A minibinder against a Muribaculaceae Rieske domain-containing protein

The surface this binder covers is a short helical stretch, with exposed tyrosines and an isoleucine, together with neighbouring loops that offer mostly polar side chains and backbone groups. It belongs to a Rieske domain-containing protein from Muribaculaceae. All structures and effects on binding described here are computed, and none comes from a laboratory test.

Target sequence: MKAKFIGTAIALAICGMLNSCETVDDDRIPYNGVYIDLGNLSYWQIYGVHYLGDYNRFIKEDRIPSNFHYNVTAETGFGGVLLVTGIDNTPLAYDLSCPVEIKRNIRVQFNPDTRIATCPVCHSEYDVCEFGGSPISGDAKRHRWGLRPYVVVPAIDGGYKIRQR

Starting binder, a helical protein of 88 residues: SPAKHNLVRYVARALLEIGISPEQQSEAIYYLANGNYDKALDAHEEIIKSDKDILRRAIKALRKVLKKEGVTNPEVLRVADEFIKKLQ

The predicted pose of the binder on its target:
């Protein structure tokens, strides 16, 4: 009985350590609320994403995108929200803040040709279209620090809503 | 074309900034949704040319949208310049 419990506890600890060593930490950016309503099809057409390489940014404090109406319930996370089309043609969303710098105003920049998001300060690169914002170079890669992901859920009116998990 | 797709959306945002609602842009949005960007731009042109104050404000708003969005893609800038010239 005691030896079996000790062996089980050791095995679970080893599995936990191995899983932690293999996984990307996508929780470094401070928690903040996210709610962006593109559920109206017209707004999804204007502000949404429709093909691989397509993107938009949502930063309530800077009123980005131009003239997007942010009601009192709208929230754009810690540094803002990056919206992209994933390789499976589904919309994907992430916090704009670089997980290395952890500043509201140091935001990754998406390149629609390479489909890579890059921090302008530390130059770390993130794969936002295929691998969930996983780091692919720089300090972020060395530490396995990824972008904070959000969810993009279909709405009844033909668009999407973006919210925290 | 991705460049014209982006231009249609930037024009739509510019018109929203000057108070032209999605409902008022419904024909352009219909063509946008169907991938007919030339007809979407034609519908936008009709709205913009309908009033000289709208024309002036729309061009100003479109240039502002392009700057604020950080548009550097030369094909997008080319089709935007062509559209602005067509309006004037």
């Amino acid at each position: 009985m005691k030896a079996k419990f000790i062996g089980t506890a050791i095995a679970l600890a080893i599995c936990g350590m191995l899983n932690s060593c293999e996984t990307v930490d996508d929780d470094r950016i401070p928690y903040n609320g996210v709610y962006i309503d593109l559920g109206n099809l017209s707004y999804w057409q204007i502000y949404g994403v429709h093909y691989l390489g397509d993107y938009n940014r949502f930063i309530k404090e800077d009123r980005i995108p131009s003239n997007f109406h942010y009601n009192v319930t709208a929230e754009t996370g810690f540094g803002g929200v990056l919206l992209v089309t994933g390789i499976d043609n589904t919309p994907l969303a992430y916090d704009l803040s670089c997980p290395v710098e952890i500043k509201r105003n140091i935001r990754v920049q998406f390149n629609p040709d390479t489909r890579i998001a890059t921090c302008p300060v530390c130059h770390s690169e993130y794969d936002v279209c295929e691998f969930g914002g996983s780091p692919i170079s720089g300090d972020a890669k060395r530490h396995r620090w990824g972008l904070r992901p959000y969810v993009v859920v279909p709405a009844i009116d033909g668009g999407y809503k973006i919210r925290q998990r | 074309s991705p460049a014209k797709h982006n231009l249609v959306r930037y024009v739509a945002r510019a018109l929203l900034e000057i108070g032209i609602s999605p409902e008022q842009q419904s024909e352009a949005i219909y063509y946008l949704a169907n991938g007919n960007y030339d007809k979407a731009l034609d519908a936008h042109e009709e709205i913009i040319k309908s009033d000289k104050d709208i024309l002036r404000r729309a061009i100003k708003a479109l240039r502002k949208v392009l700057k604020k969005e950080g548009v550097t893609n030369p094909e997008v800038l080319r089709v935007a310049d062509e559209f602005i010239k067509k309006l004037q």

The binder's first helix lies across target I46, Y47 and Y51, its second meets S42 and Q45, and its fourth reaches the loop from D62 to S66. Each design is compared with the template, meaning the best binder so far. Replacements always refer to the binder.

The first design is H5->Y/N6->P, in the first helix. H5 rests against target H50 and Y51 and hydrogen bonds to Y51, while N6 only grazes Y51 and D54. With this pair, predicted binding holds steady, and the template stays. The tyrosine lies against Y51 and hydrogen bonds to D54, the proline makes no lasting contact, and binder P2 loses touch with Y51. One polar ring may be standing in for another, with gains and losses cancelling.

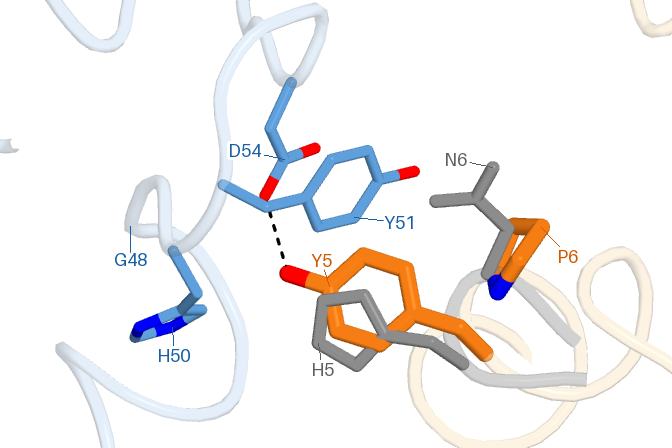
H5->Y/N6->P near target H50, Y51 and D54, with old side chains in gray, new ones in orange and target residues in blue. Each close-up shows one of several predicted models, with close polar atoms joined by dashes; some don't hold up in repeat predictions, and the text doesn't count them.

R13->K changes an arginine in the same helix that leans on target Y47 and hydrogen bonds to the backbone of I46, while its own backbone bonds to N67. The predicted verdict is a severely impaired binder. The model cannot place it reliably, so there are no new contacts to read. Since lysine keeps the charge, what matters is probably arginine's reach and its flat guanidinium group, which suits both aromatic rings and backbone carbonyls.

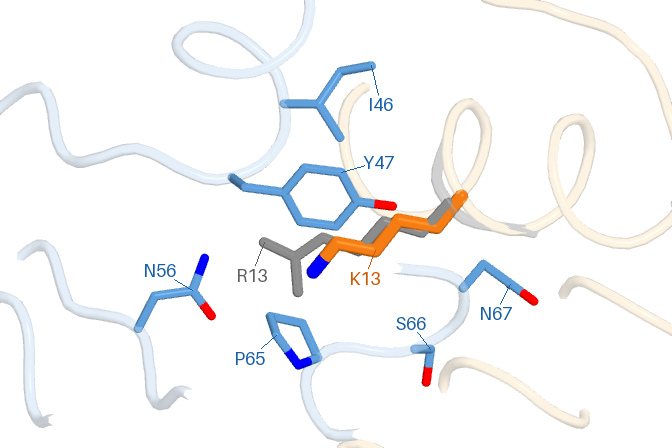
R13->K with target I46, Y47, S66 and N67.

I29->V/V65->N alters both an isoleucine in the second helix that touches target S42 and a valine in the fourth that touches S66. The model estimates that the pair diminishes binding. V29 still reaches S42 and N65 adds a hydrogen bond to S66, but binder H5 loses its bond to Y51. This design alone cannot tell us which replacement is responsible.

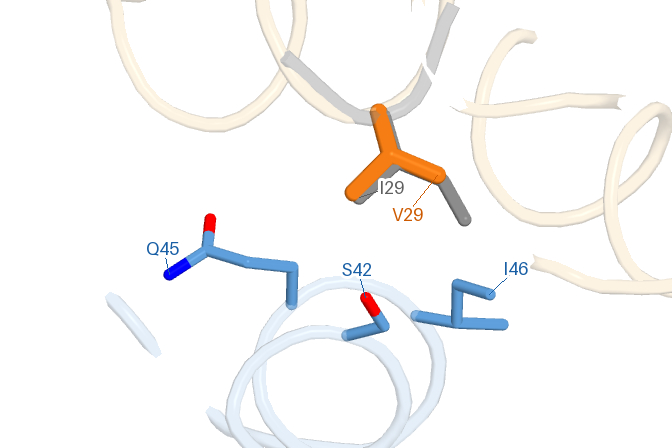
I29->V, one replacement of the pair, with target S42, Q45 and I46.

I29->V by itself shortens that side chain against target S42 by one carbon. Here the predicted affinity falls. The valine touches S42 and Q45, so no partner is lost, but it may fill the space less snugly. This replacement is enough to account for the previous result, where N65 evidently offers no rescue.

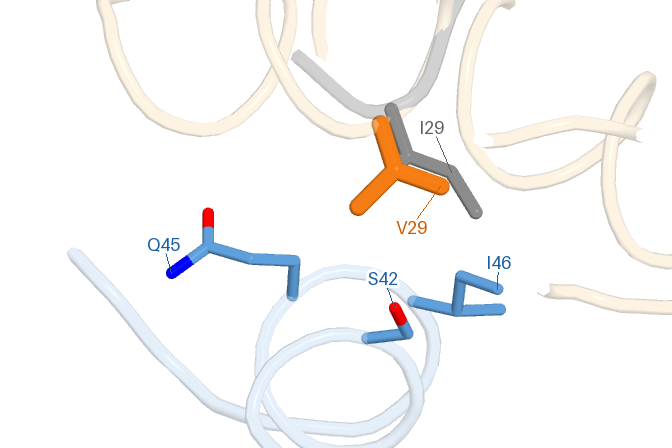
I29->V with target S42, Q45 and I46.

H5->Q removes the ring that sits against target H50 and hydrogen bonds to Y51. With glutamine there, predicted binding weakens. Q5 still touches Y51, but the hydrogen bond and the H50 contact are gone. Given that tyrosine was tolerated alongside P6, I would infer that this spot prefers a ring able to hydrogen bond.

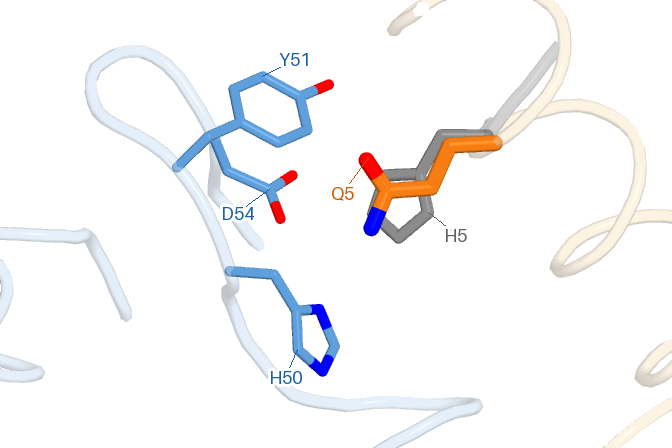
H5->Q with target H50, Y51 and D54.

L32->Y replaces a leucine of the second helix that rests on target Q45. This variant comes out as a much poorer binder in the prediction, with no dependable docked arrangement. A long, rigid tyrosine may simply not fit where the two helices meet.

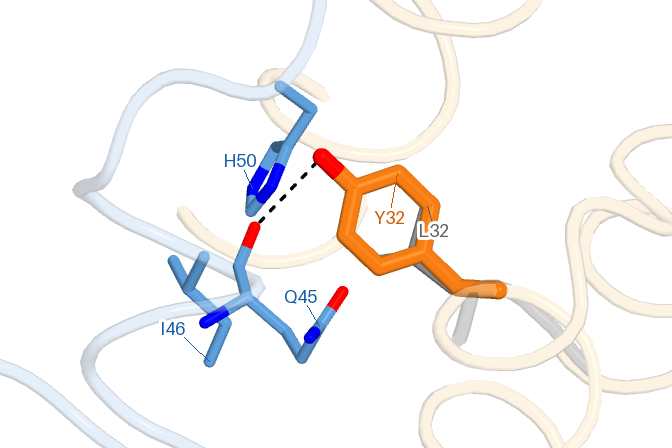
L32->Y with target Q45, I46 and H50.

R9->I/R13->M makes two arginines of the first helix hydrophobic. R9 lies against target I46, hydrogen bonds to the G48 backbone and forms a salt bridge with D54, and R13 engages I46, Y47 and N67. The model estimates a large loss of binding and finds no convincing complex. Neither new side chain can supply those polar interactions. Position 13 has already proved sensitive, however, so the separate cost of losing R9 is unknown.

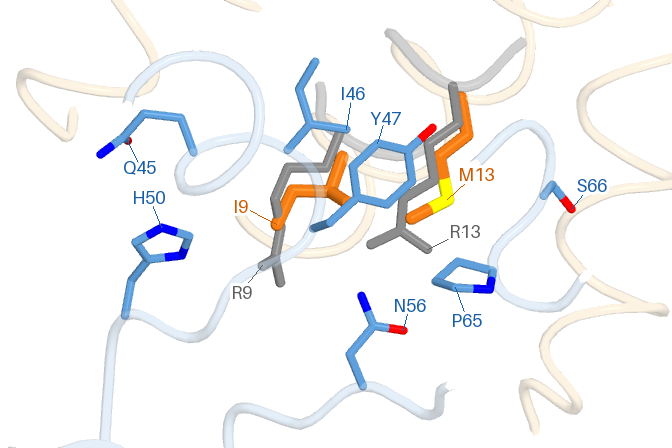
R9->I/R13->M with target I46, Y47, H50 and S66.

P22->F sits in the loop between the first two helices, where proline touches only target Y43. With phenylalanine, the predicted affinity rises, and this design becomes the template. The ring spreads over S42, Y43, I46 and Y47, although binder L16 gives up its contact with Y47. The likely benefit is that a broad nonpolar side chain covers a hydrophobic patch whose edge the proline only just reached.

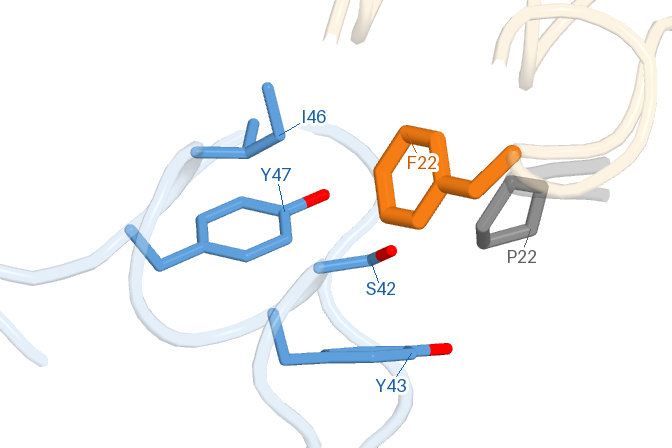
P22->F with target S42, Y43, I46 and Y47.

E17->Q/E69->I removes two negative charges. In this template E17 hardly reaches target N67, whereas E69, in the fourth helix, touches P65 and hydrogen bonds to both the side chain and backbone of S66. With these replacements, predicted binding weakens sharply. Q17 settles against N67 and binder R13 gains a bond to S66, but I69 makes no steady contact and binder K68 lets go of D62 and R63. Losing the hold on this polar loop is a plausible cause, though Q17 may share the blame.

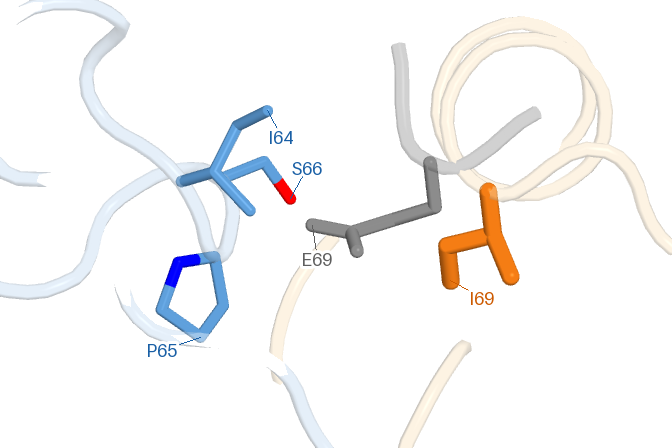
E69->I, one replacement of the pair, with target I64, P65 and S66.

A12->V/F22->H changes the small alanine facing target I46 and the phenylalanine covering S42, Y43, I46 and Y47. The predicted verdict is a badly impaired binder, whose position on the target is uncertain. Valine could crowd I46, and the more polar histidine could suit the hydrophobic patch poorly, but the two effects cannot be separated.

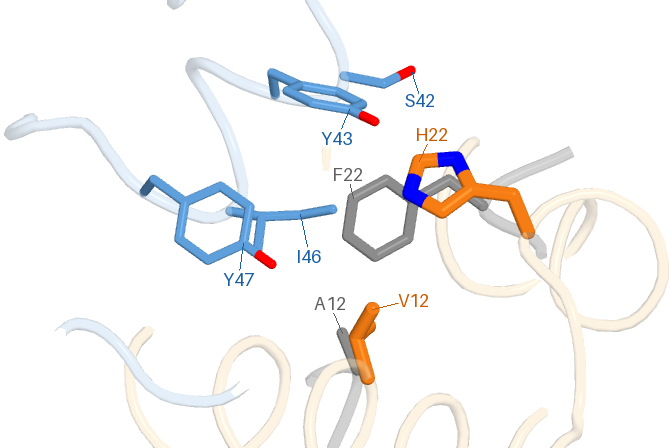
A12->V/F22->H with target S42, Y43, I46 and Y47.

I29->Q puts a polar side chain where the template's isoleucine touches target Q45. The model estimates that this reduces binding. Glutamine hydrogen bonds to Q45 and contacts I46, while binder A33 loses Q45. Taken with the valine result, this suggests that isoleucine's nonpolar bulk and shape are worth more here than an added hydrogen bond.

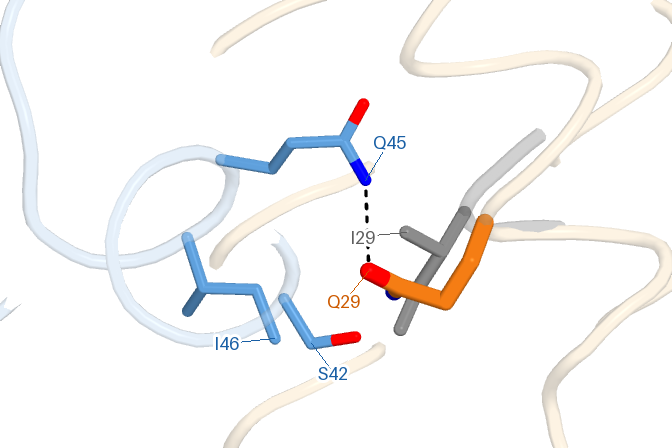
I29->Q with target S42, Q45 and I46.

L16->F enlarges a residue of the first helix that now only brushes target Y47 and N67. With this replacement the predicted affinity rises, and F16 joins F22 in the template. The new ring reaches target H69, and binder R13 forms hydrogen bonds to S66, while binder K68 and E69 lose their contacts with R63 and P65, respectively. Extending the interface to another ring may explain the gain.

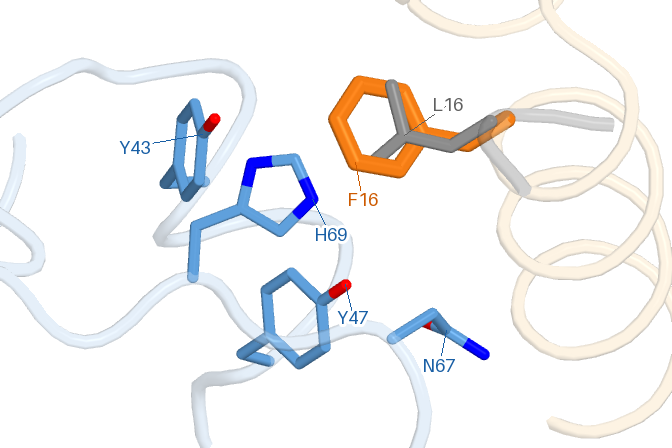
L16->F with target Y43, Y47, N67 and H69.

E46->K reverses a charge in the binder's third helix, at a position with no steady target contact. With lysine, predicted binding is essentially unchanged, and the replacement is not kept. K46 also stays clear of the target, which probably explains the indifference.

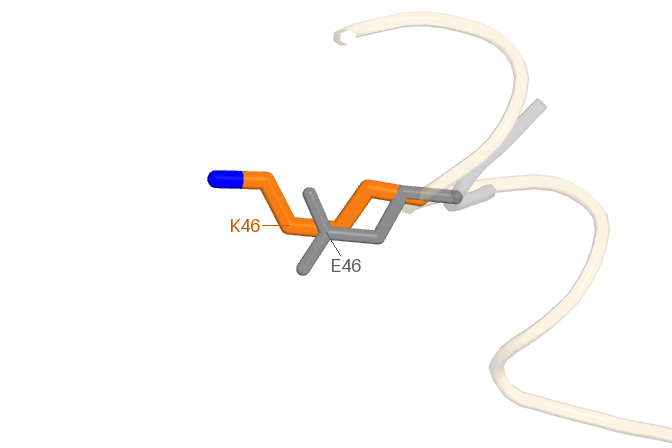
E46->K, with no target residue close enough to be drawn.

E17->H replaces a glutamate that, in the current template, lies against target N67. The prediction rates this a far weaker binder. Histidine keeps the contact and adds a hydrogen bond to N67, while binder R13 trades its bonds to S66 for bonds to I46 and N67. These contacts do not explain so large a drop. Both designs that remove E17 fare badly, so its charge may matter.

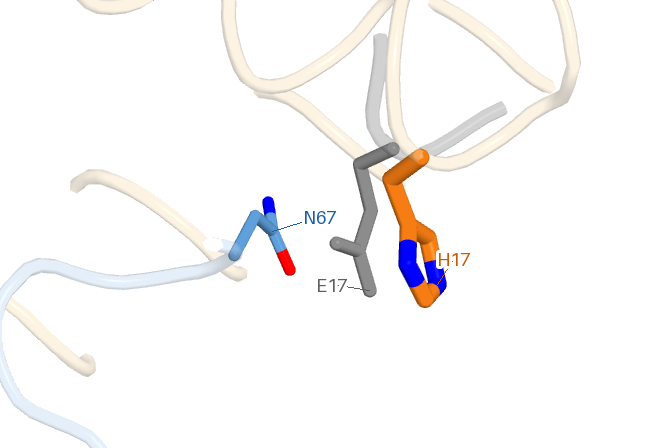
E17->H with target N67.

F16->L/L55->V restores leucine where phenylalanine touches target H69, and shortens a leucine of the fourth helix that has no steady target contact. The model estimates that the pair boosts binding greatly, making it the new template. L16 again only skims Y47 and N67, and V55 stays off the target. Binder R13 returns from S66 to I46 and N67, V65 gains contact with S66, and P2 leaves Y51. This design differs from the earlier P22->F template only by L55->V, which points to the valine as the source of the advance over that template. It might adjust how the binder's helices sit together, but the contacts do not establish a mechanism.

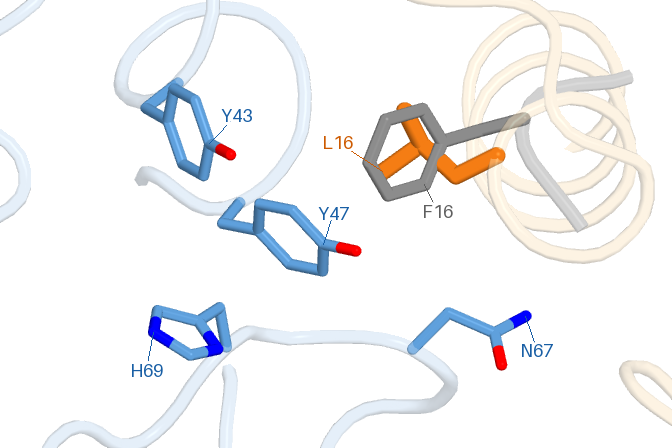
F16->L, one replacement of the pair, with target Y43, Y47, N67 and H69.

That design is the best overall. It carries P22->F/L55->V relative to the start, and is predicted to bind far better, with a confidently modelled interface.

Final binder: SPAKHNLVRYVARALLEIGISFEQQSEAIYYLANGNYDKALDAHEEIIKSDKDIVRRAIKALRKVLKKEGVTNPEVLRVADEFIKKLQ

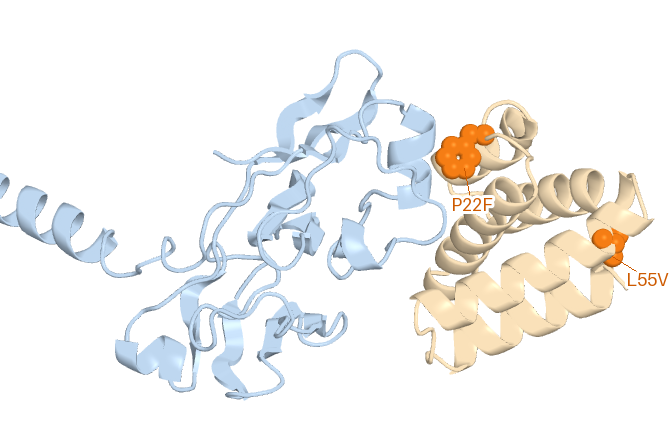
The final complex, with the target in pale blue, the binder in pale orange and the side chains that differ from the start as orange spheres.

Against this target, the predictions favor phenylalanine at binder position 22 to cover Y43, I46 and Y47, and arginine at 13 to engage Y47 and the I46 backbone. Along the target helix they favor isoleucine at 29 and leucine at 32, and beside Y51 a polar ring at 5. Binder R9, A12 and E69 are worth keeping for their contacts with D54, I46 and S66, respectively, although each was changed only as part of a pair. E17 is also best retained. Position 16 accommodates leucine or phenylalanine, and valine is favored at 55, away from the interface. The replacements to avoid are lysine at 13, tyrosine at 32, histidine at 17, glutamine at 5, and a smaller or polar side chain at 29, even one that brings a new hydrogen bond.